# Tuning a minibinder against a Flavobacteriaceae arsenate reductase

The target is an arsenate reductase of the glutaredoxin family, from Flavobacteriaceae.

Target sequence: MGVIATDNNKVTLIYSAENSIGKQTLGYVSSATEDILTINSSKTKITGTQWAEIADKLKMNIRDLVDQNHPNFVKEYGDKEVKISNEDCIKVLQNKPETLAYAILINGNDFALIKTPSDVLKYLDTKTNNNNQ

Starting binder sequence: SPLEEMERLARFMRKLISDMEQIAESIVREARSGDADPEFIQALIDQFLAIFRKFQQDLRRYQRVARAAQ

Backbone model:
Amino acid sequence: MGVIATDNNKVTLIYSAENSIGKQTLGYVSSATEDILTINSSKTKITGTQWAEIADKLKMNIRDLVDQNHPNFVKEYGDKEVKISNEDCIKVLQNKPETLAYAILINGNDFALIKTPSDVLKYLDTKTNNNNQ
Amino acid sequence: SPLEEMERLARFMRKLISDMEQIAESIVREARSGDADPEFIQALIDQFLAIFRKFQQDLRRYQRVARAAQ
């Protein structure tokens, strides 16, 4: 049981409306299914335990979800490689949601990182194996 | 050990309480705005409830570990 509100009959897309990968991914998912919930990280502040769960389920370090080349990241932290803690990465994603590097698709208990918007369709296709909810 | 598990659960439950407080503050802020959006408030309530259910689950586990340690 996770700390992110989802629906077993719908996919959930976590994205930032302030980045193009997120917006494009939303377009693909919305065209492919009406059974979608969205969490726009630019409008809903995702909590620290929620970000920790996302990283854990993706089997990734939270720092890999931060676009450290984003102008708003560079403006605050500089363009030098700076070691920032996992706690600081979560604060960055909370305070500068436009720095979210990718979109995240949740289907049941499966979390998928969406680096290329159209690839989201491949994850939606695997749901058609009659294991519906 | 059971004591270590109980300490871990207690620390995590404190983080969940902090998260619930943060969401509650967001609900109050939206409700007080001149343009309060009921659908957005409901989305915040849904996130609060997801965290609350996890908190309840961890509290029940804490209780089971404590009983088994007796």

All structures and binding effects here are computed predictions that only experiments could confirm.

## The two binder helices, facing target T49 and A5

Problem 1. The starting binder is the first parent sequence. This mutant changes D to Q at position 19 and F to E at position 40. D19, on helix 1, hydrogen-bonds to target T47 and T49, including the T49 backbone. F40, on helix 2, rests against target K43. How does it rank?

Solution. It ranks far lower, with no reliable bound pose. Losing the aspartate's hydrogen bonds is a plausible cause, but either mutation could be responsible.

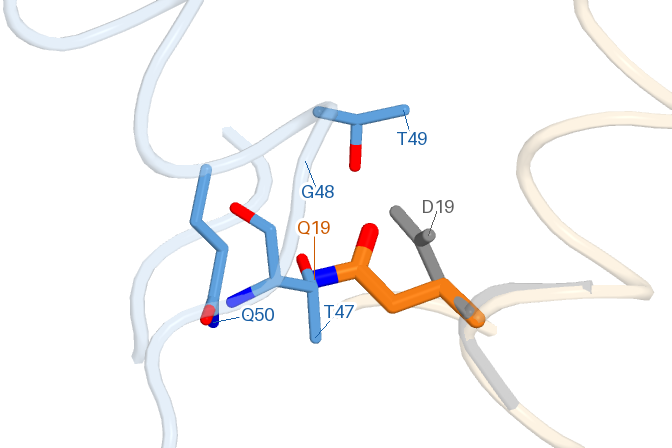
D to Q at position 19, overlaid on the parent's pose, with the old side chain gray, the new one orange and target T47, G48, T49 and Q50 blue. Dashes in these pictures mark polar contacts in a single prediction; the discussion ignores those that don't recur across predictions.

Problem 2. Binder L16 lies against target T49. What follows from changing L to W at position 16?

Solution. Predicted binding is far weaker, and no dependable complex emerges. The indole ring may be too bulky for the space beside that threonine.

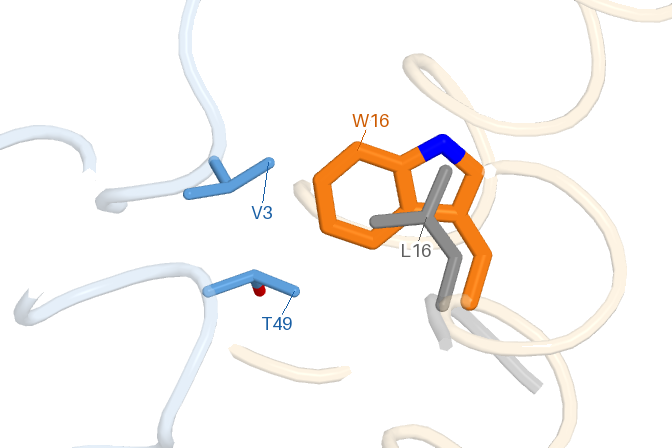
L to W at position 16, overlaid on the parent's pose near target V3 and T49.

Problem 3. On helix 2, D46 grazes target A5, and A50 sits against it. What if D goes to K at position 46 and A to Y at position 50?

Solution. The pair is predicted to diminish binding greatly, leaving the pose uncertain. Tyrosine may crowd a close approach that alanine allows, though the charge reversal could also matter.

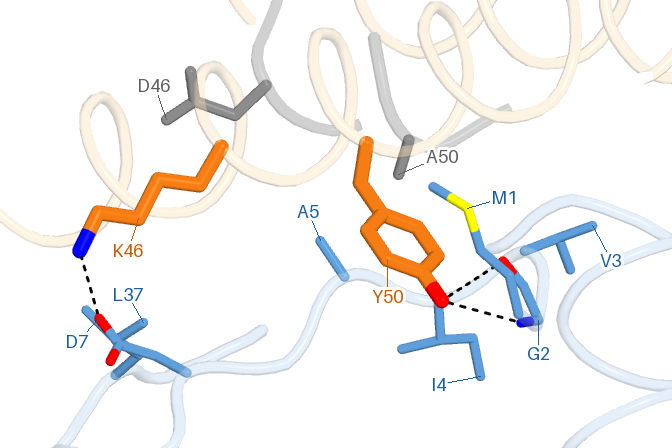
A to Y at position 50 and D to K at position 46, near target V3, A5 and D7.

Problem 4. Binder D19 hydrogen-bonds to target T47 and T49. What does the single mutation of D to H at position 19 do?

Solution. The mutant ranks far lower and cannot be placed with confidence. Target T49 lies near the start of a helix, where exposed backbone NH groups welcome a short, negatively charged side chain. Histidine probably cannot fill that role.

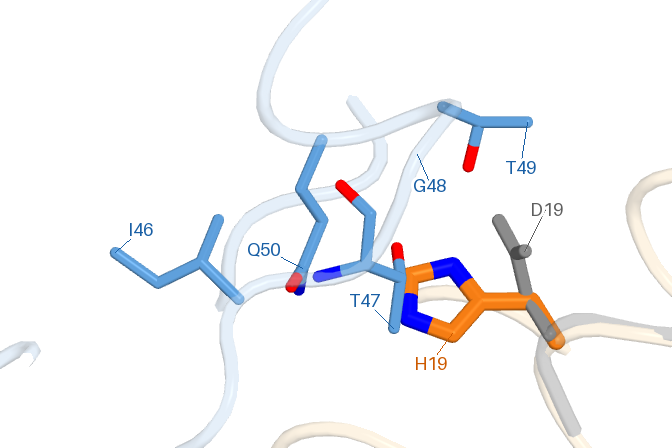
D to H at position 19, overlaid on the parent's pose beside target T47, G48 and T49.

Problem 5. Binder F40 contacts target K43, while Q57 brushes target M1. How does a mutant with F to Q at position 40 and Q to L at position 57 compare?

Solution. Predicted binding is weaker, so the starting binder remains the parent sequence. L57 settles against target M1, but Q40 only skims target T44. Lost nonpolar surface at position 40 may explain this, although neither mutation is tested alone.

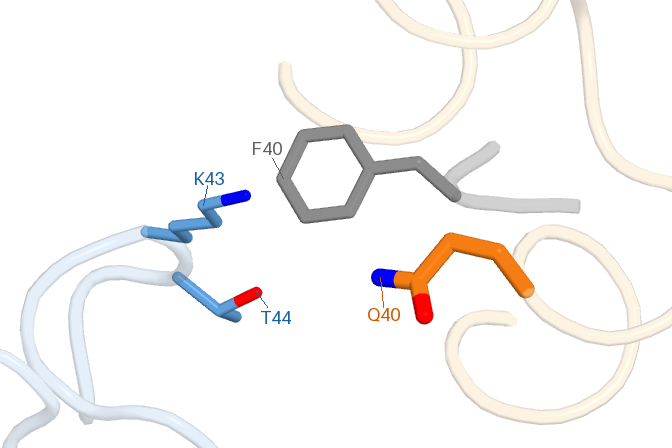
F to Q at position 40, with target K43 and T44.

Problem 6. Binder E39 has no lasting contact with the target. What is the effect of E to R at position 39?

Solution. The mutant ranks higher and becomes the parent sequence. R39 has no lasting contact either, so contacts do not explain the gain. A longer-range electrostatic effect is one possibility.

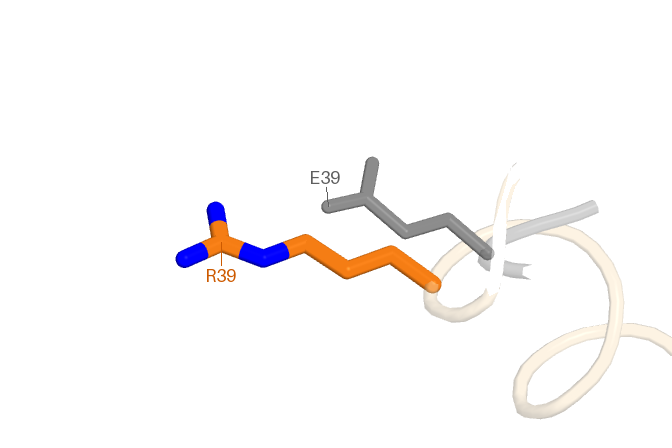
E to R at position 39, with no target residue near enough to draw.

Problem 7. Binder F12 leans on target T49, and Q47 hydrogen-bonds to the backbone of target A5 and to target Q50. What comes of F to Y at position 12 with Q to V at position 47?

Solution. Predicted binding is much weaker, with no trustworthy pose. Valine's side chain cannot make glutamine's hydrogen bonds, a likely cost, but the added hydroxyl at position 12 may contribute.

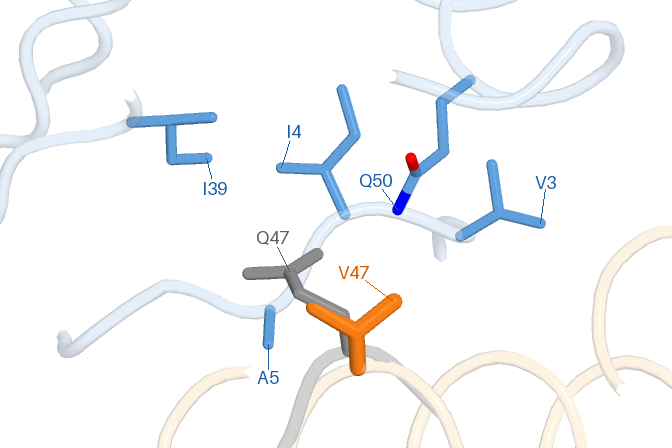
Q to V at position 47, overlaid on the parent's pose near target V3, A5 and Q50.

## Helix 2 along the target's strand and N-terminus

Problem 8. Binder A43 makes no consistent target contact. Where does A to W at position 43 place the design?

Solution. This mutation is predicted to boost binding, and it joins R39 in the parent sequence. W43 lies across target L37 and I39, while binder F40 shifts from target K43 to I39 and T44. The large ring probably covers a hydrophobic patch on the strand that alanine cannot reach.

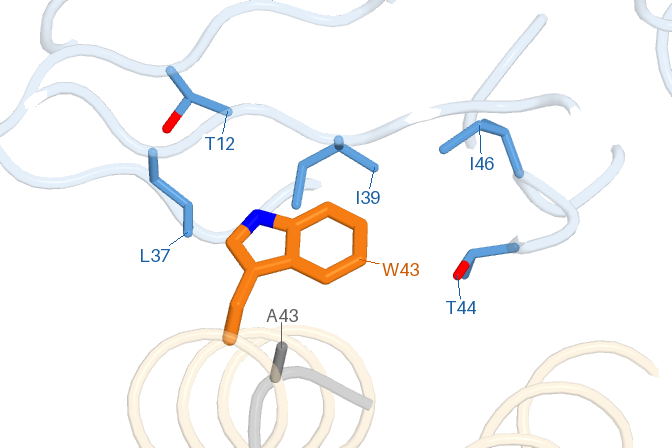
A to W at position 43, with target L37, I39 and their neighbors.

Problem 9. Binder K54 rests on target V3, and Q57 lightly touches target M1. What happens with K to R at position 54 and Q to E at position 57?

Solution. The rank is about the same, and the parent sequence stays. R54 contacts target M1 and V3 and hydrogen-bonds to the M1 backbone, while E57 has no steady partner. Binder K15 gains a salt bridge to target E87. These additions may be too exposed to water to count for much.

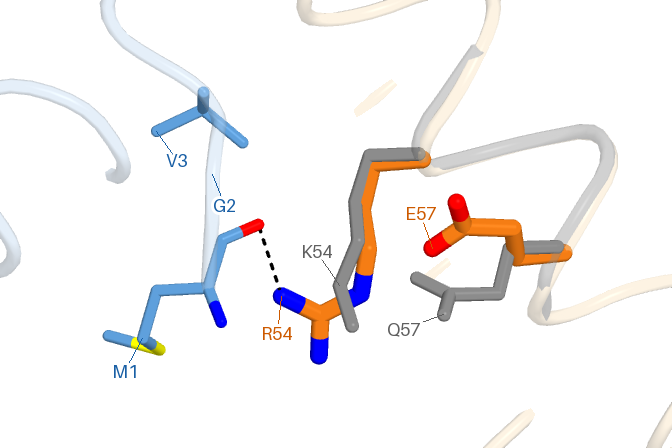
K to R at position 54 and Q to E at position 57, with target M1, G2 and V3.

Problem 10. Binder R39 now skims target D35, I36 and L37, and D46 grazes target A5. How do R to M at position 39 and D to W at position 46 fare?

Solution. Together they rank lower. M39 only brushes target K10 and L37, and W46 does the same with target A5 and D7. Perhaps a positive charge near target D35 is useful, or the new hydrophobic side chains find too little cover.

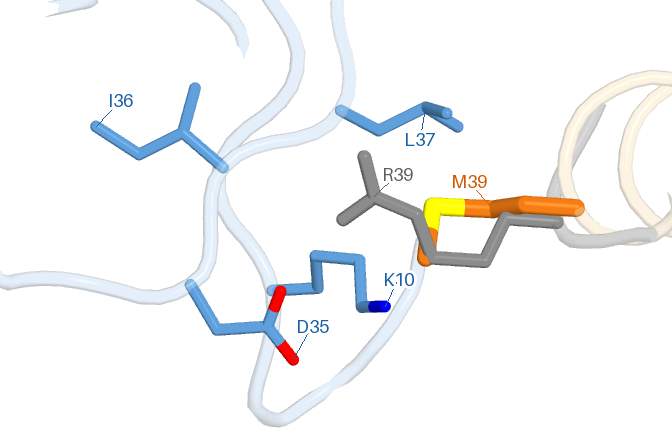
R to M at position 39, with target K10, D35, I36 and L37.

Problem 11. Binder K54 lies against target V3. What does K to R at position 54 do by itself?

Solution. Predicted binding is essentially unchanged, and K54 stays. Arginine keeps the contact with target V3 and adds a hydrogen bond to the target M1 backbone. A bond to a potentially mobile chain end may be worth little.

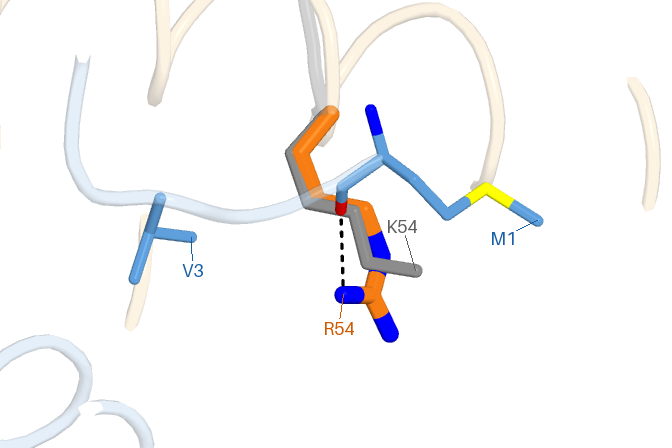
K to R at position 54, with target M1 and V3.

Problem 12. Binder Q57 just reaches target M1. What about Q to E at position 57 alone?

Solution. It ranks about level with the parent sequence and is not kept. E57 rests against target M1, but the position appears indifferent to this added charge.

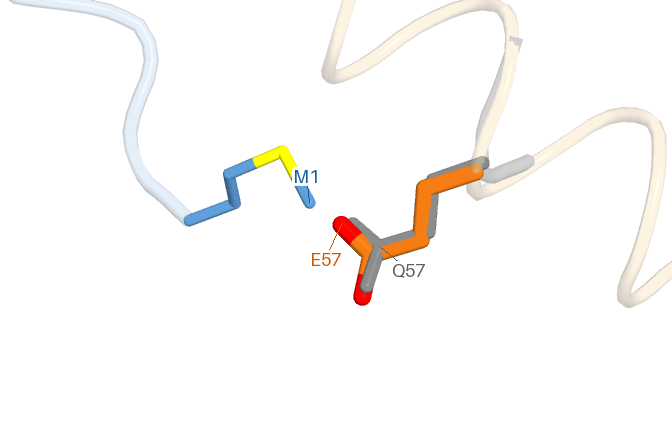
Q to E at position 57, with target M1.

## Helix 1 at the target's threonines

Problem 13. Binder D19 hydrogen-bonds to target T47 and T49, and Q22 to target Q94. What results from D to L at position 19 and Q to Y at position 22?

Solution. The mutant ranks far lower, without a credible pose. Leucine is close to aspartate in shape but lacks its hydrogen-bonding oxygens, which suggests that shape alone is not enough. The tyrosine's share is unknown.

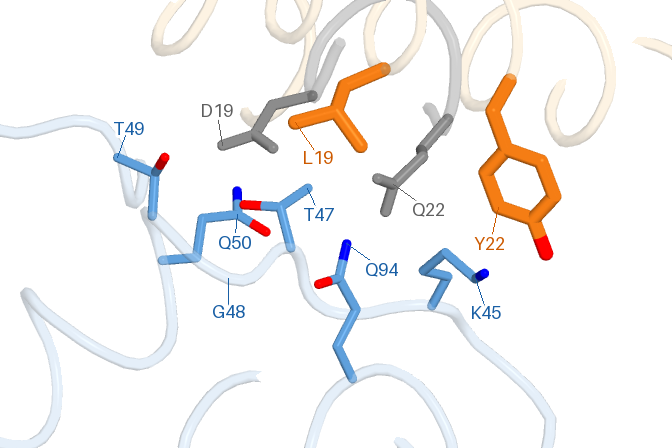
D to L at position 19 and Q to Y at position 22, with target T47, T49 and Q94.

Problem 14. Binder L16 meets target T49, and A50 sits against target V3 and A5. How does the design respond to L to Q at position 16 and A to Q at position 50?

Solution. Predicted binding is far weaker. The glutamine at 50 hydrogen-bonds to the target G2 backbone and contacts V3, I4 and A5. Binder Q22 and Q57 also settle onto target T47 and M1, respectively. However, neither Q16 nor F12 holds on to target T49. Losing that nonpolar cover may outweigh all the additions.

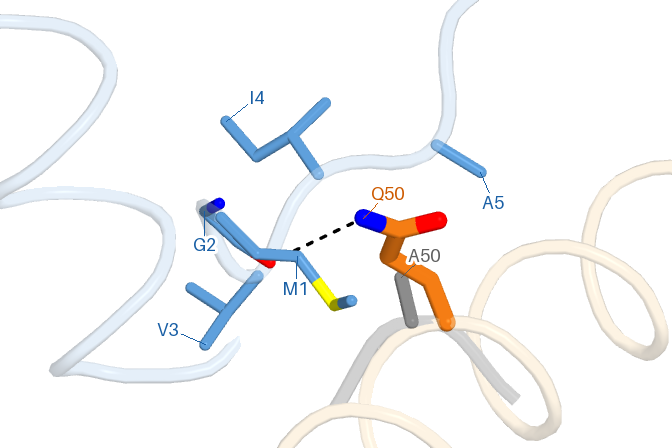
A to Q at position 50, with target G2, V3, I4 and A5.

Problem 15. Binder L16 and D19 both touch target T49, and D19 hydrogen-bonds to it and to target T47. What do L to S at position 16 and D to Y at position 19 produce?

Solution. They are predicted to diminish binding sharply, and the binder's placement is unreliable. The pair probably removes both nonpolar contact and hydrogen bonding from the same spot.

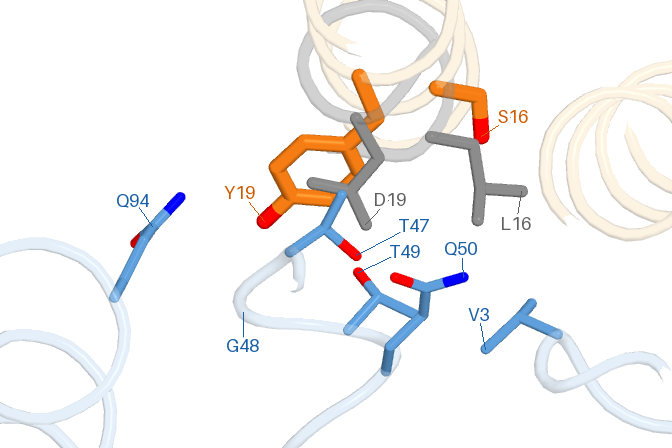
D to Y at position 19 and L to S at position 16, with target V3, T47 and T49.

## The middle of helix 2, near target V3 and Q50

Problem 16. Binder F40 lies on target I39 and T44, and I51 on target V3 and Q50. What is the result of F to I at position 40 and I to M at position 51?

Solution. Predicted binding is stronger, and both mutations enter the parent sequence. M51 keeps the contacts with target V3 and Q50 and reaches target T47 too. I40 only grazes target L37, T38, I39 and T44, and binder A50 loses its contact with target V3. Flexible, unbranched methionine may fit this space better, but neither mutation can be credited alone.

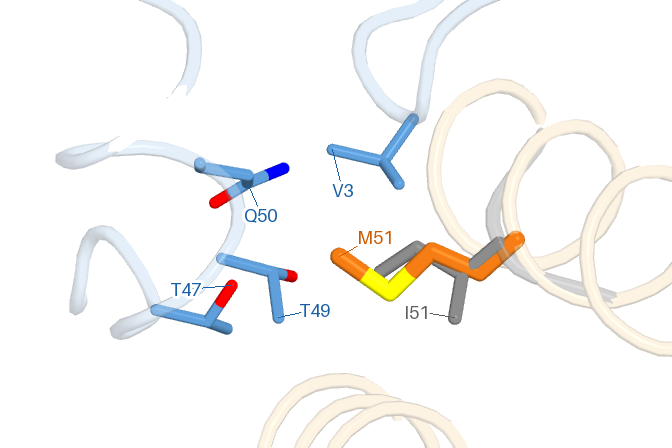
I to M at position 51, with target V3, T47, T49 and Q50.

Problem 17. Binder F12 contacts target T49, and Q47 hydrogen-bonds to the target A5 backbone. Where does a mutant with F to T at position 12 and Q to V at position 47 rank?

Solution. It ranks far lower. T12 has no steady contact, V47 rests on target V3, and binder D19 loses its hydrogen bonds to target T47 and the T49 backbone. New contacts, including a hydrogen bond from binder W43 to the target I4 backbone, apparently do not compensate. The binder may have shifted on the target.

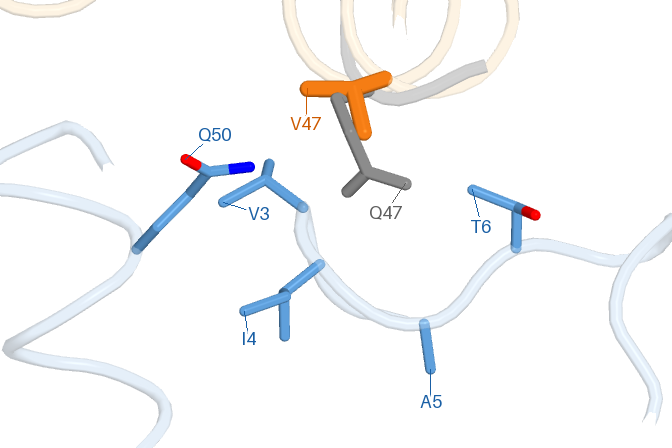
Q to V at position 47, with target V3, A5 and Q50.

Problem 18. Binder L16 now only brushes target V3 and T49, while Q47 hydrogen-bonds to the target A5 backbone. What follows from L to F at position 16 and Q to I at position 47?

Solution. Predicted binding is much weaker. F16 skims target T49, and I47 contacts target V3 and Q50 without the backbone bond. Binder I40 settles onto target I39, but F12 leaves target T49, and D19 again loses its bonds to target T47 and the T49 backbone. This suggests that Q47 helps position the whole binder, although it is never mutated alone.

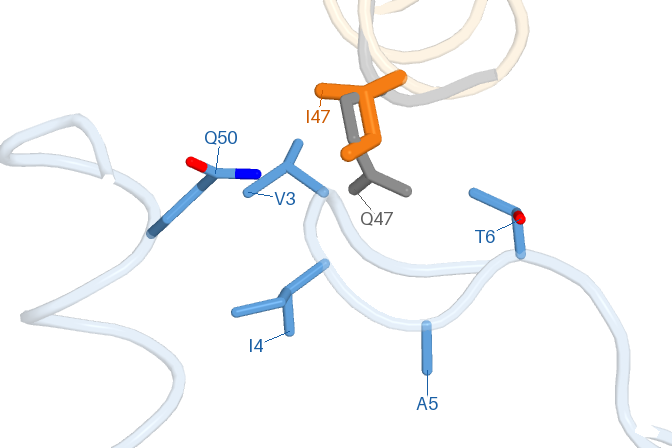
Q to I at position 47, with target V3, A5 and Q50.

## The whole interface

The best design ranks far higher than the start. It carries E to R at position 39, F to I at position 40, A to W at position 43 and I to M at position 51.

Final binder sequence: SPLEEMERLARFMRKLISDMEQIAESIVREARSGDADPRIIQWLIDQFLAMFRKFQQDLRRYQRVARAAQ

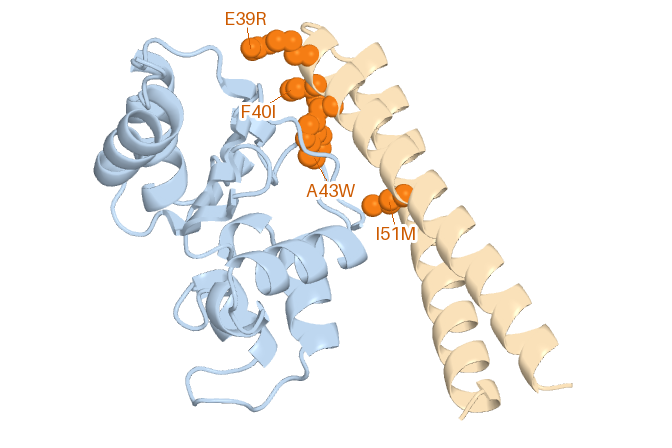
The final complex, with the target pale blue, the binder pale orange and the side chains that differ from the start as orange spheres.

On helix 1, the predictions favor aspartate at position 19, hydrogen-bonded to target T47 and T49, with nonpolar F12, L16 and I23 around it. Binder Q22 adds a hydrogen bond to target Q94.

On helix 2, they favor a large aromatic at 43 over target L37 and I39, and arginine over glutamate at 39. Evidence from paired mutations supports glutamine at 47 for the target A5 backbone, a small residue at 50, and methionine at 51 together with isoleucine at 40. Binder L44 and K54 complete the surface against target T44 and V3, respectively.

The predictions argue against replacing D19, placing aromatic or polar residues at 16, putting branched hydrophobic residues at 47, or enlarging position 50. Extra contacts with target M1 bring no predicted gain in binding.